# Mutating an antibody Fv against a DsrE family protein

The binder covered a mostly helical surface of a DsrE family protein from Candidatus Lambdaproteobacteria, where charged side chains surround exposed prolines and leucines. The binder was an antibody Fv of one heavy and one light variable domain. All structures and effects on binding described here were computed, not measured.

Target sequence: MKLGILVVNGDQKNHLEGLARAALERGWSVKVFLNDDGVRLLEDPLLPELAQAGAGISFCETSARSLKIALEKVPRSLKRGTQLQHAMLHQFSDQIVVL

Starting design: VH: EVQLLESGGGLVQPGGSLRLSCAASGFTFKDHSMSWVRQAPGKGLEWVSAILGELGLAYYADSVKGRFTISRDNSKNTLYLQMNSLRAEDTAVYYCVKGLLNLGFYRSKYRPSWGRGTTVTVSS VL: QSVLTQPPSVSEAPGQRVTIACSGSSSNFEDLDISWYQQLPGKAPTLLIYYDDERASGVSDRFSGSKSGTSASLAISGLQSEDEADYYCAASSDTSPTAVFGGGTKVTVL

Folding the sequences together gives this model.
Amino acid sequence: MKLGILVVNGDQKNHLEGLARAALERGWSVKVFLNDDGVRLLEDPLLPELAQAGAGISFCETSARSLKIALEKVPRSLKRGTQLQHAMLHQFSDQIVVL
Amino acid sequence: EVQLLESGGGLVQPGGSLRLSCAASGFTFKDHSMSWVRQAPGKGLEWVSAILGELGLAYYADSVKGRFTISRDNSKNTLYLQMNSLRAEDTAVYYCVKGLLNLGFYRSKYRPSWGRGTTVTVSS
Amino acid sequence: QSVLTQPPSVSEAPGQRVTIACSGSSSNFEDLDISWYQQLPGKAPTLLIYYDDERASGVSDRFSGSKSGTSASLAISGLQSEDEADYYCAASSDTSPTAVFGGGTKVTVL
């Protein structure tokens, strides 16, 4: 199973954690894209931990700059992306959840 | 000031068990991943185990997998290492480490800190 | 097991510069992050360098790290007697919580 998680609301950390944890425990391939307000999670340790647990993590660079996230401090495991990376999430995924 | 105080080491026979504890203070324990690293007498460092702070997932070196269990109690700010089926090659100083050794977090928030270590001796 | 190779020892006179090599096997070494730890006699290790060349907080600028190809280096300039210690490189990846240590290098100040 290939699960895509699009996060547009930075307050959805607990839902992201629950979905991603359950999918990874089942051996599913997981990709997460942070967009809009969701990029607030770039400073949260959850995202690097999900990457270390095997999830593919990327984020909208434009959204992060708009929210003044210090991009030089973001771990390299969290990949900078654009609208292309958002579209590639749909091509990757058997199922997509929006948070 | 970050402090990590290991305890529970001692002398044990092969096949025996020990439970190591690491009392943590000076930081918000529940927000941080934790690791165990060991050093056999006169030898180098060896990563043993880690537990993720947010996800709670546990990881083990192949040499200890199935015998050791890492756990934490966030209400007591304490990290544990349950060591079963101990072997002579498990003889080492065991260090509690705040964080993961990979340092793949938002750079300004995470730095590893090491405790003083506790000695485990596995001998007949 | 460990695939990081360090010289077992290096020595230099006070005030001089010493360099410690850390060599990996050839596959994806460039993709790994290299850290350096100092272990003073009888003490726990402390972090000196992470992400190949970034100094940890409070570490003297006499310590510097670099990485090129399949090798990384720690340099200690202005060598002082208190720099006598064992030094370990470690390799890790942002996508795995595991790490591998080199065998360690003993630095002796002559």

Numbering runs sequentially along each chain rather than following an antibody scheme. Binder residues are labelled heavy or light, and unlabelled residues belong to the target.

In the starting model, heavy CDR-H2 lay over Glu49, between Lys13, Glu17 and Arg21 and the hydrophobic Pro45, Leu46 and Leu50. CDR-H3 reached Glu43, Gln52 and Lys73, while the light chain met the loop carrying Arg76 and Ser77. Each variant was built on and compared with the current lead, initially the starting design.

## Heavy L57F/R107Y and light D94G

In short, heavy L57F/R107Y with light D94G was predicted to improve binding. Heavy Leu57 in CDR-H2 had only grazed the target, whereas phenylalanine lay against Arg21, Leu24, Glu25 and Ala53, whose aliphatic portions can support a ring. In CDR-H3, heavy Tyr107 traded the arginine's backbone hydrogen bond with Lys73 for one to the Leu42 backbone and contact with Glu43.

In CDR-L3, light Gly94 gave up the aspartate's contacts with Arg76 and Ser77 and bonded to Gln52, backbone to backbone. Light Asp52 also gained a salt bridge to Arg76. No single mutation could be credited, and all three were carried forward.

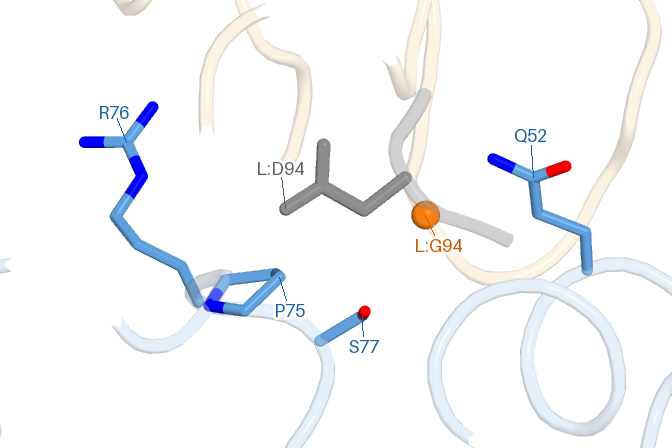
Light D94G near Gln52, Pro75, Arg76 and Ser77, with the old side chain in gray, the new in orange and target residues in blue. Here and below, any dashes link polar atoms that lie close in one sampled model; the description keeps to bonds found in a majority of the models.

## Heavy L100I/L103F/Y110F

With heavy L100I/L103F/Y110F engineered into CDR-H3, the Fv was predicted to be an essentially unchanged partner. Heavy Leu100 had brushed Gln52, heavy Leu103 had rested on Pro48 and Gln52, and heavy Tyr110 on Pro45. None of the replacements kept a steady contact. New contacts from heavy Tyr106 to Glu43 and light Pro97 to Gln52 may have compensated. The current lead was kept.

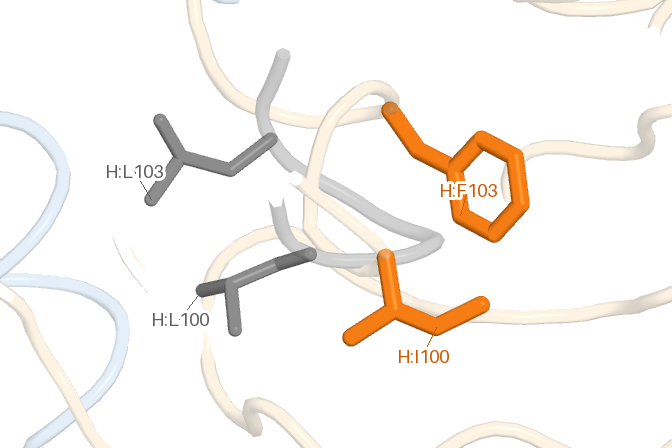
Heavy L103F and L100I, with the old binder laid onto the new pose and no target residue close enough to draw.

## Heavy L52Y/N102D

When the binder took on heavy L52Y/N102D, its predicted engagement was severely impaired, and it could not be placed reliably on the target. Heavy Leu52 had sat against Glu49, and heavy Asn102 had hydrogen-bonded to Gln52. Tyrosine may have crowded CDR-H2, or aspartate may have suited this acidic region poorly. Neither was kept.

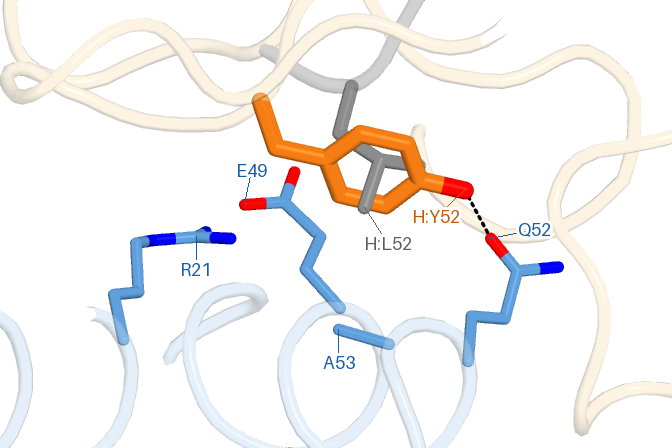
Heavy L52Y with Arg21, Glu49, Gln52 and Ala53.

## Heavy E54Y and light T95Y

For heavy E54Y with light T95Y, the prediction was better binding. Heavy Glu54 had formed a salt bridge with Lys13 but sat near the like charges of Glu17 and Asp44. Tyrosine removed that conflict, hydrogen-bonded to Lys13 and spread over Lys13, Glu17, Pro45, Leu46 and Glu49. A neutral ring plausibly suited this mixed patch better than an acid. Light Thr95 had only skimmed the target near Gln52, while its replacement rested on Ser77. The pair entered the current lead.

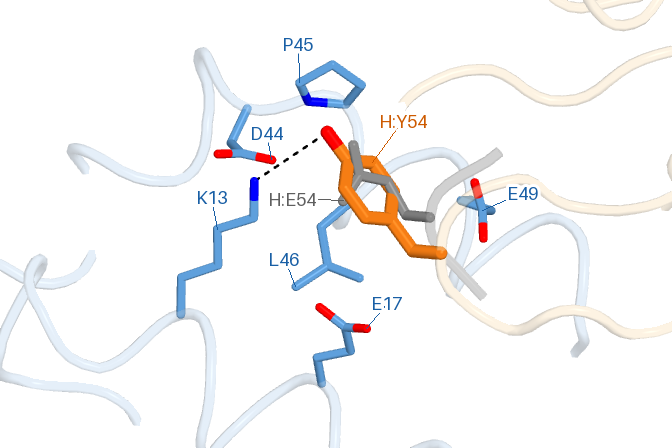
Heavy E54Y among Lys13, Glu17, Asp44, Pro45, Leu46 and Glu49.

## Heavy G53N and light P97Q

Introducing heavy G53N and light P97Q made the Fv a much looser partner in the model. Heavy Asn53 kept the glycine's backbone hydrogen bond to Glu49, but light Gln97 largely lost the proline's contact with Gln52. The light Gly94 bond to Gln52 and the heavy Phe57 contact with Arg21 also disappeared. Since glycine and proline both shape loops, altered backbone geometry was a possible cause. The variant was dropped.

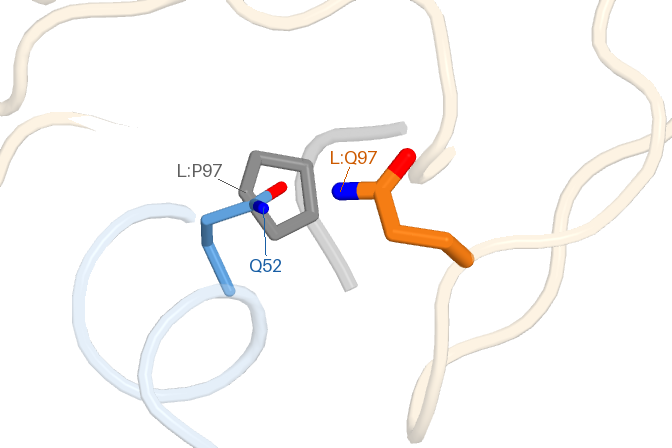
Light P97Q beside Gln52, with the old binder laid onto the new pose.

## Heavy L55R and light Y51F/G94N

With heavy L55R and light Y51F/G94N, engagement was expected to fall sharply, and no dependable complex emerged. Heavy Leu55 had nestled against Arg21, Glu49 and Leu50, so arginine would bring positive charge to a partly hydrophobic site beside Arg21. Light Tyr51 had been marginal to Pro75 and Arg76, and light Gly94 had bonded to the Gln52 backbone. The effects could not be separated, and the current lead stood.

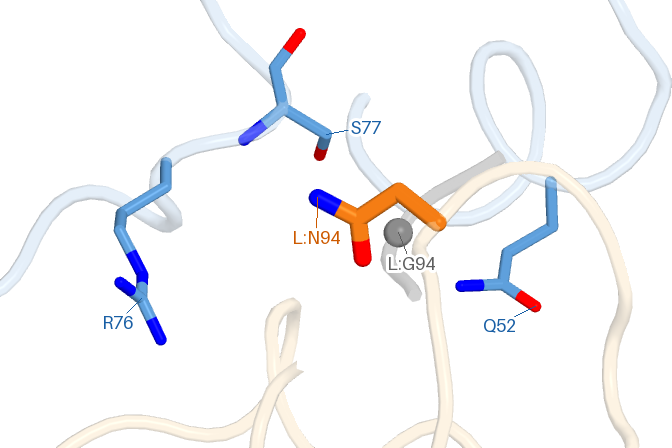
Light G94N near Gln52, Arg76 and Ser77, with the variant laid onto the earlier design's pose.

## Heavy Y54T and light S96K

The forecast for heavy Y54T with light S96K was far worse binding. Heavy Thr54 kept the backbone hydrogen bonds to Arg21 and Glu49 and added another bond to Glu49, but lost the ring's broad coverage and its bond to Lys13. Light Lys96 bonded to Gln52 through its backbone, where serine had made slight contact, while light Gly94 lost its bond. New hydrogen bonds apparently did not replace the aromatic packing. Both mutations were discarded.

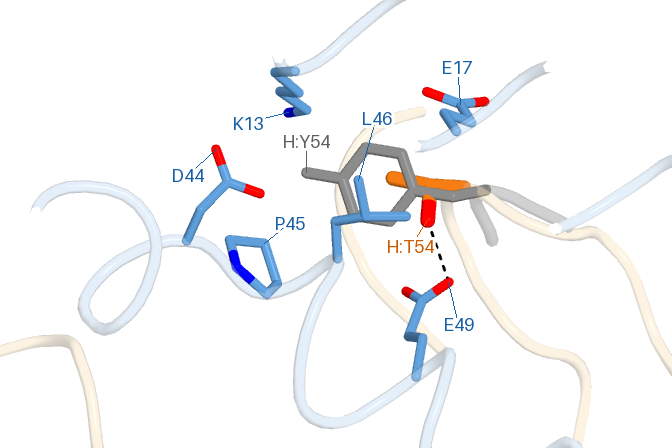
Heavy Y54T with Lys13, Glu17, Asp44, Pro45, Leu46 and Glu49.

## Light G94N/Y95G

Engineering in light G94N/Y95G gave a partner predicted to be looser. Light Asn94 leaned on Ser77 instead of bonding to Gln52, and light Gly95 exchanged the tyrosine's contact with Ser77 for a backbone bond to Ala51. Moving the glycine one position along CDR-L3 therefore did not reproduce the earlier arrangement, and the current lead remained.

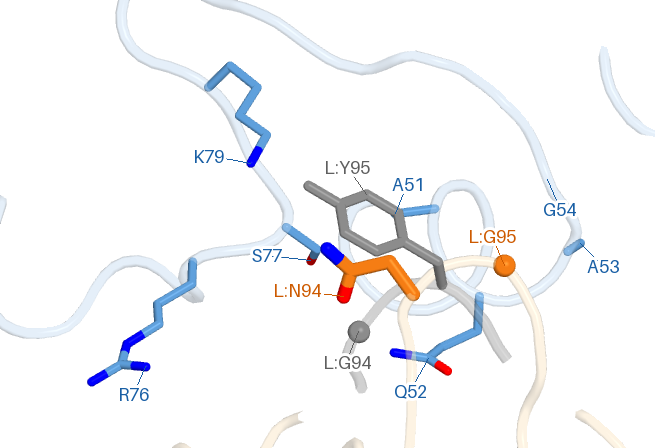
Light Y95G and G94N near Ala51, Gln52, Arg76, Ser77 and Lys79.

## Light D52F/G94H

Once the binder carried light D52F/G94H, its modelled engagement was impaired. In CDR-L2, phenylalanine lost the light Asp52 salt bridge to Arg76 and found no lasting contact. Light His94 lay against Arg76 instead of bonding to Gln52, and the light Asp33 salt bridge vanished too. Arg76 thus lost its acidic partners, a plausible cost. The pair was not retained.

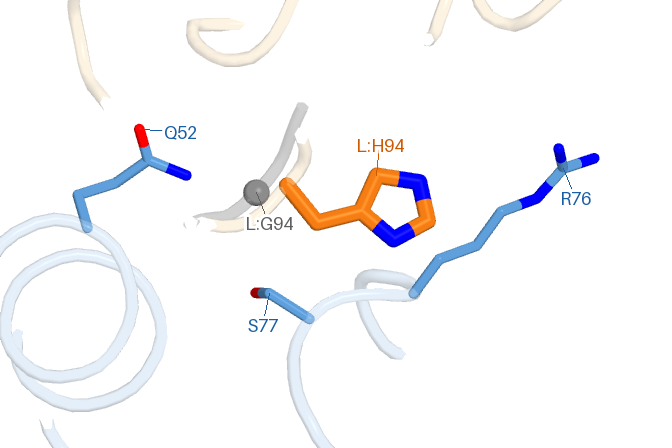
Light G94H with Gln52, Arg76 and Ser77.

## Heavy Y106W and light G94Q

Heavy Y106W with light G94Q was expected to mean much worse binding, and the pose became uncertain. Heavy Tyr106 had lain along Lys73, and light Gly94 had bonded to Gln52. Both replacements added bulk that the interface may not have accommodated, although either could have been responsible. The current lead was unchanged.

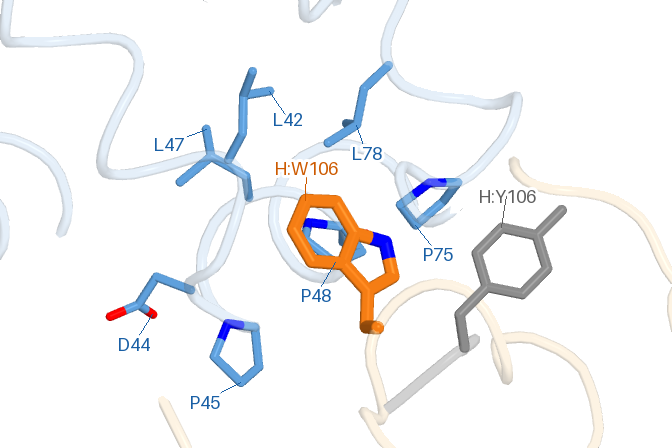
Heavy Y106W near Leu42, Pro45, Pro48 and Pro75, with the variant laid onto the earlier design's pose.

## Light D33E/G94N

With light D33E/G94N built in, the Fv was predicted to be a far looser partner, without a trustworthy pose. Light Asp33 in CDR-L1 had paired with Arg76, and glutamate kept the charge but lengthened the side chain. Asparagine again displaced the glycine that bonded to Gln52. The decline exceeded that of light G94N/Y95G, hinting that the longer acid contributed. Neither mutation was adopted.

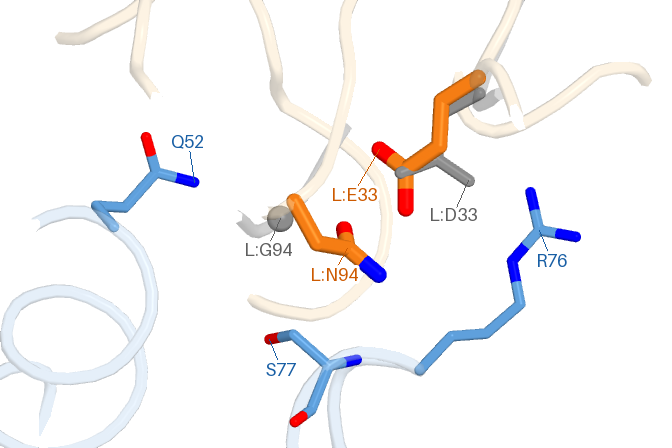
Light G94N and D33E near Gln52, Arg76 and Ser77, with the variant laid onto the earlier design's pose.

## Heavy F105R and light A99V

When the binder took on heavy F105R and light A99V, its predicted engagement was enhanced. Heavy Phe105 had covered Pro48 and Pro75, whereas arginine lay along Lys73, with no salt bridge. Heavy Tyr106 gained contact with Ala70 and a hydrogen bond to its backbone, and heavy Tyr107 reached Asp44, suggesting that CDR-H3 had settled differently. Heavy Tyr54 lost its bond to Lys13. Light position 99 had no steady target contact before or after, so its role was unexplained. Both mutations joined the current lead.

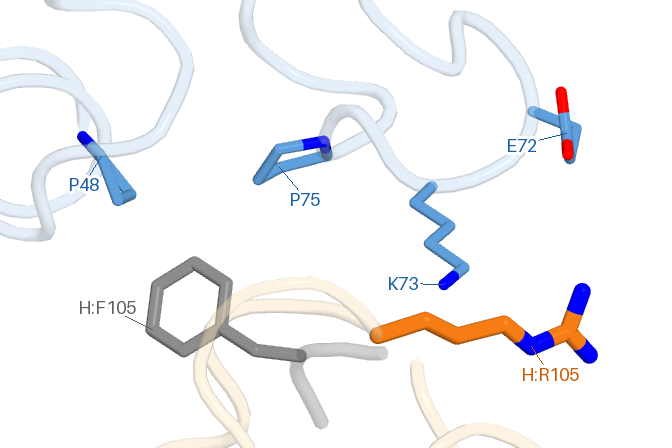
Heavy F105R with Pro48, Glu72, Lys73 and Pro75.

## Light A56P/Y95S

For light A56P/Y95S, the prediction was little change in binding. Neither residue at light position 56 held the target. Light Tyr95 had by then added a hydrogen bond to Lys79 to its Ser77 contact, and serine lost both, only grazing Ala51 and Gln52. This ring therefore seemed dispensable, pointing to heavy Tyr54 as the likelier source of their earlier joint gain. The current lead was retained.

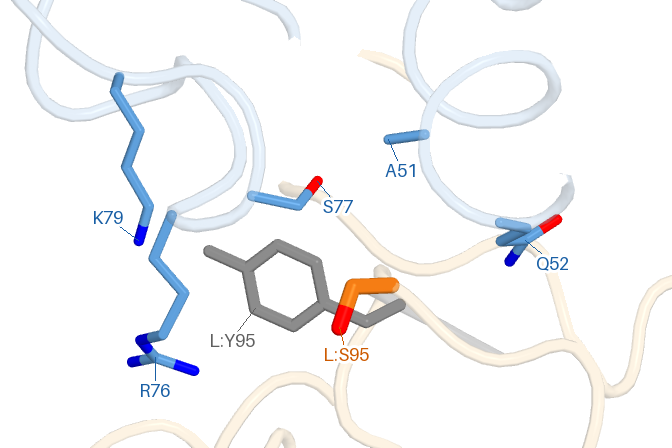
Light Y95S with Ala51, Gln52, Arg76, Ser77 and Lys79.

## Heavy F57Y and light D33E

Adding heavy F57Y and light D33E produced a looser partner in the prediction. Heavy Tyr57 kept the phenylalanine's contacts with Leu24, Glu25 and Ala53 but lost Arg21. Light Glu33 lost the salt bridge and scarcely reached Arg76, suggesting that length mattered as well as charge. Heavy Tyr106 also released Ala70, and light Gly94 released Gln52, although heavy Tyr54 regained its bond to Lys13. The variant was set aside.

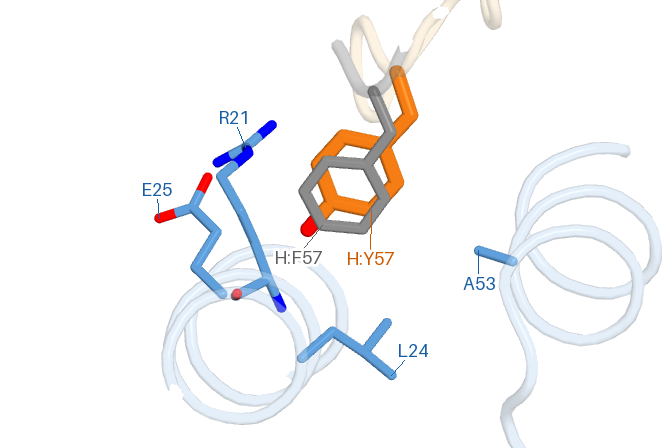
Heavy F57Y against Arg21, Leu24, Glu25 and Ala53.

## Heavy L55D/L101D

With heavy L55D/L101D, engagement was expected to be greatly impaired, and the model gave no reliable placement. Heavy Leu55 had lain against Arg21, Glu49 and Leu50, and heavy Leu101 against Gln52. The aspartates removed hydrophobic surface and probably brought negative charge close to Glu49. Neither was carried forward.

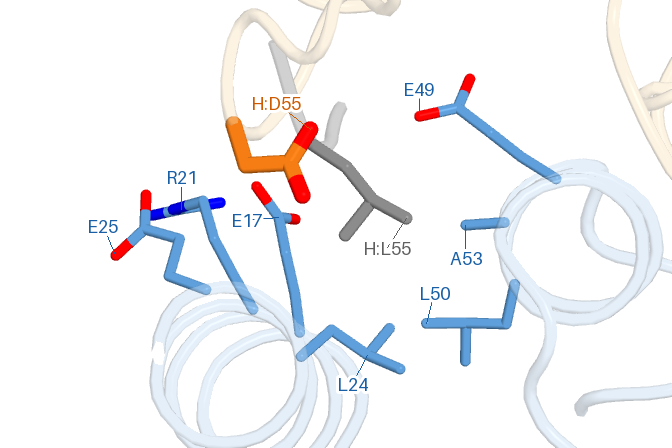
Heavy L55D near Glu17, Arg21, Glu49 and Leu50, with the variant laid onto the earlier design's pose.

## Heavy L52R and light D52K

The forecast for heavy L52R with light D52K was much worse binding, again with an unresolved pose. Heavy Leu52 had rested on Glu49, and arginine, despite its complementary charge, may have been too large. Light Lys52 replaced a salt-bridge partner of Arg76 with a like charge. The current lead stood.

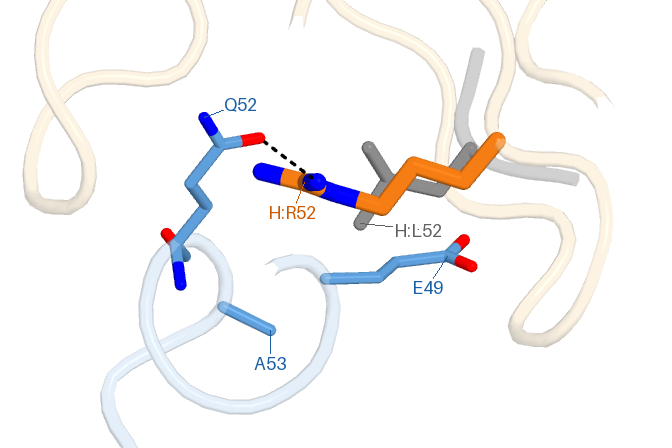
Heavy L52R with Glu49, Gln52 and Ala53.

## The best design

The best design combined heavy E54Y/L57F/F105R/R107Y with light D94G/T95Y/A99V. It was predicted to bind far better than the starting design, through a confidently modelled interface.

Final design: VH: EVQLLESGGGLVQPGGSLRLSCAASGFTFKDHSMSWVRQAPGKGLEWVSAILGYLGFAYYADSVKGRFTISRDNSKNTLYLQMNSLRAEDTAVYYCVKGLLNLGRYYSKYRPSWGRGTTVTVSS VL: QSVLTQPPSVSEAPGQRVTIACSGSSSNFEDLDISWYQQLPGKAPTLLIYYDDERASGVSDRFSGSKSGTSASLAISGLQSEDEADYYCAASSGYSPTVVFGGGTKVTVL

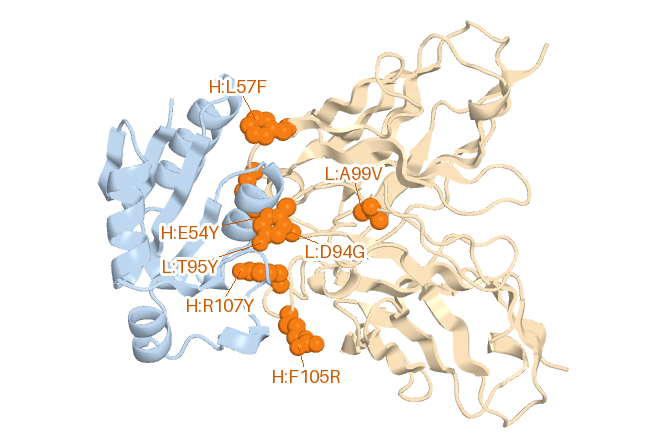
The final complex, with the target in pale blue, the binder in pale orange and side chains that differ from the start as orange spheres.

## What the predictions favored on this target

Because mutations were always combined, these preferences were inferred. Around Glu49, the predictions favored an uncharged CDR-H2: leucines at heavy 52 and 55, glycine at heavy 53, tyrosine at heavy 54 over Pro45 and Leu46, and phenylalanine at heavy 57 against Arg21 and Leu24. In CDR-H3, they favored tyrosines at heavy 106 and 107, combining packing around Glu43 with hydrogen bonds to the target backbone, alongside arginine at heavy 105.

The preferred partners for Arg76 were aspartates at light 33 and 52. At Gln52, they were light Gly94, light Pro97 and heavy Leu101. Every variant that replaced light Gly94 fared worse, whereas heavy 100, 103 and 110 and light 56 and 95 tolerated the changes tried.

The predictions argued against charge at heavy 55, bulkier residues at heavy 52 or 106, a small residue at heavy 54, added acids at heavy 101 or 102, and lengthening or removing the aspartates facing Arg76.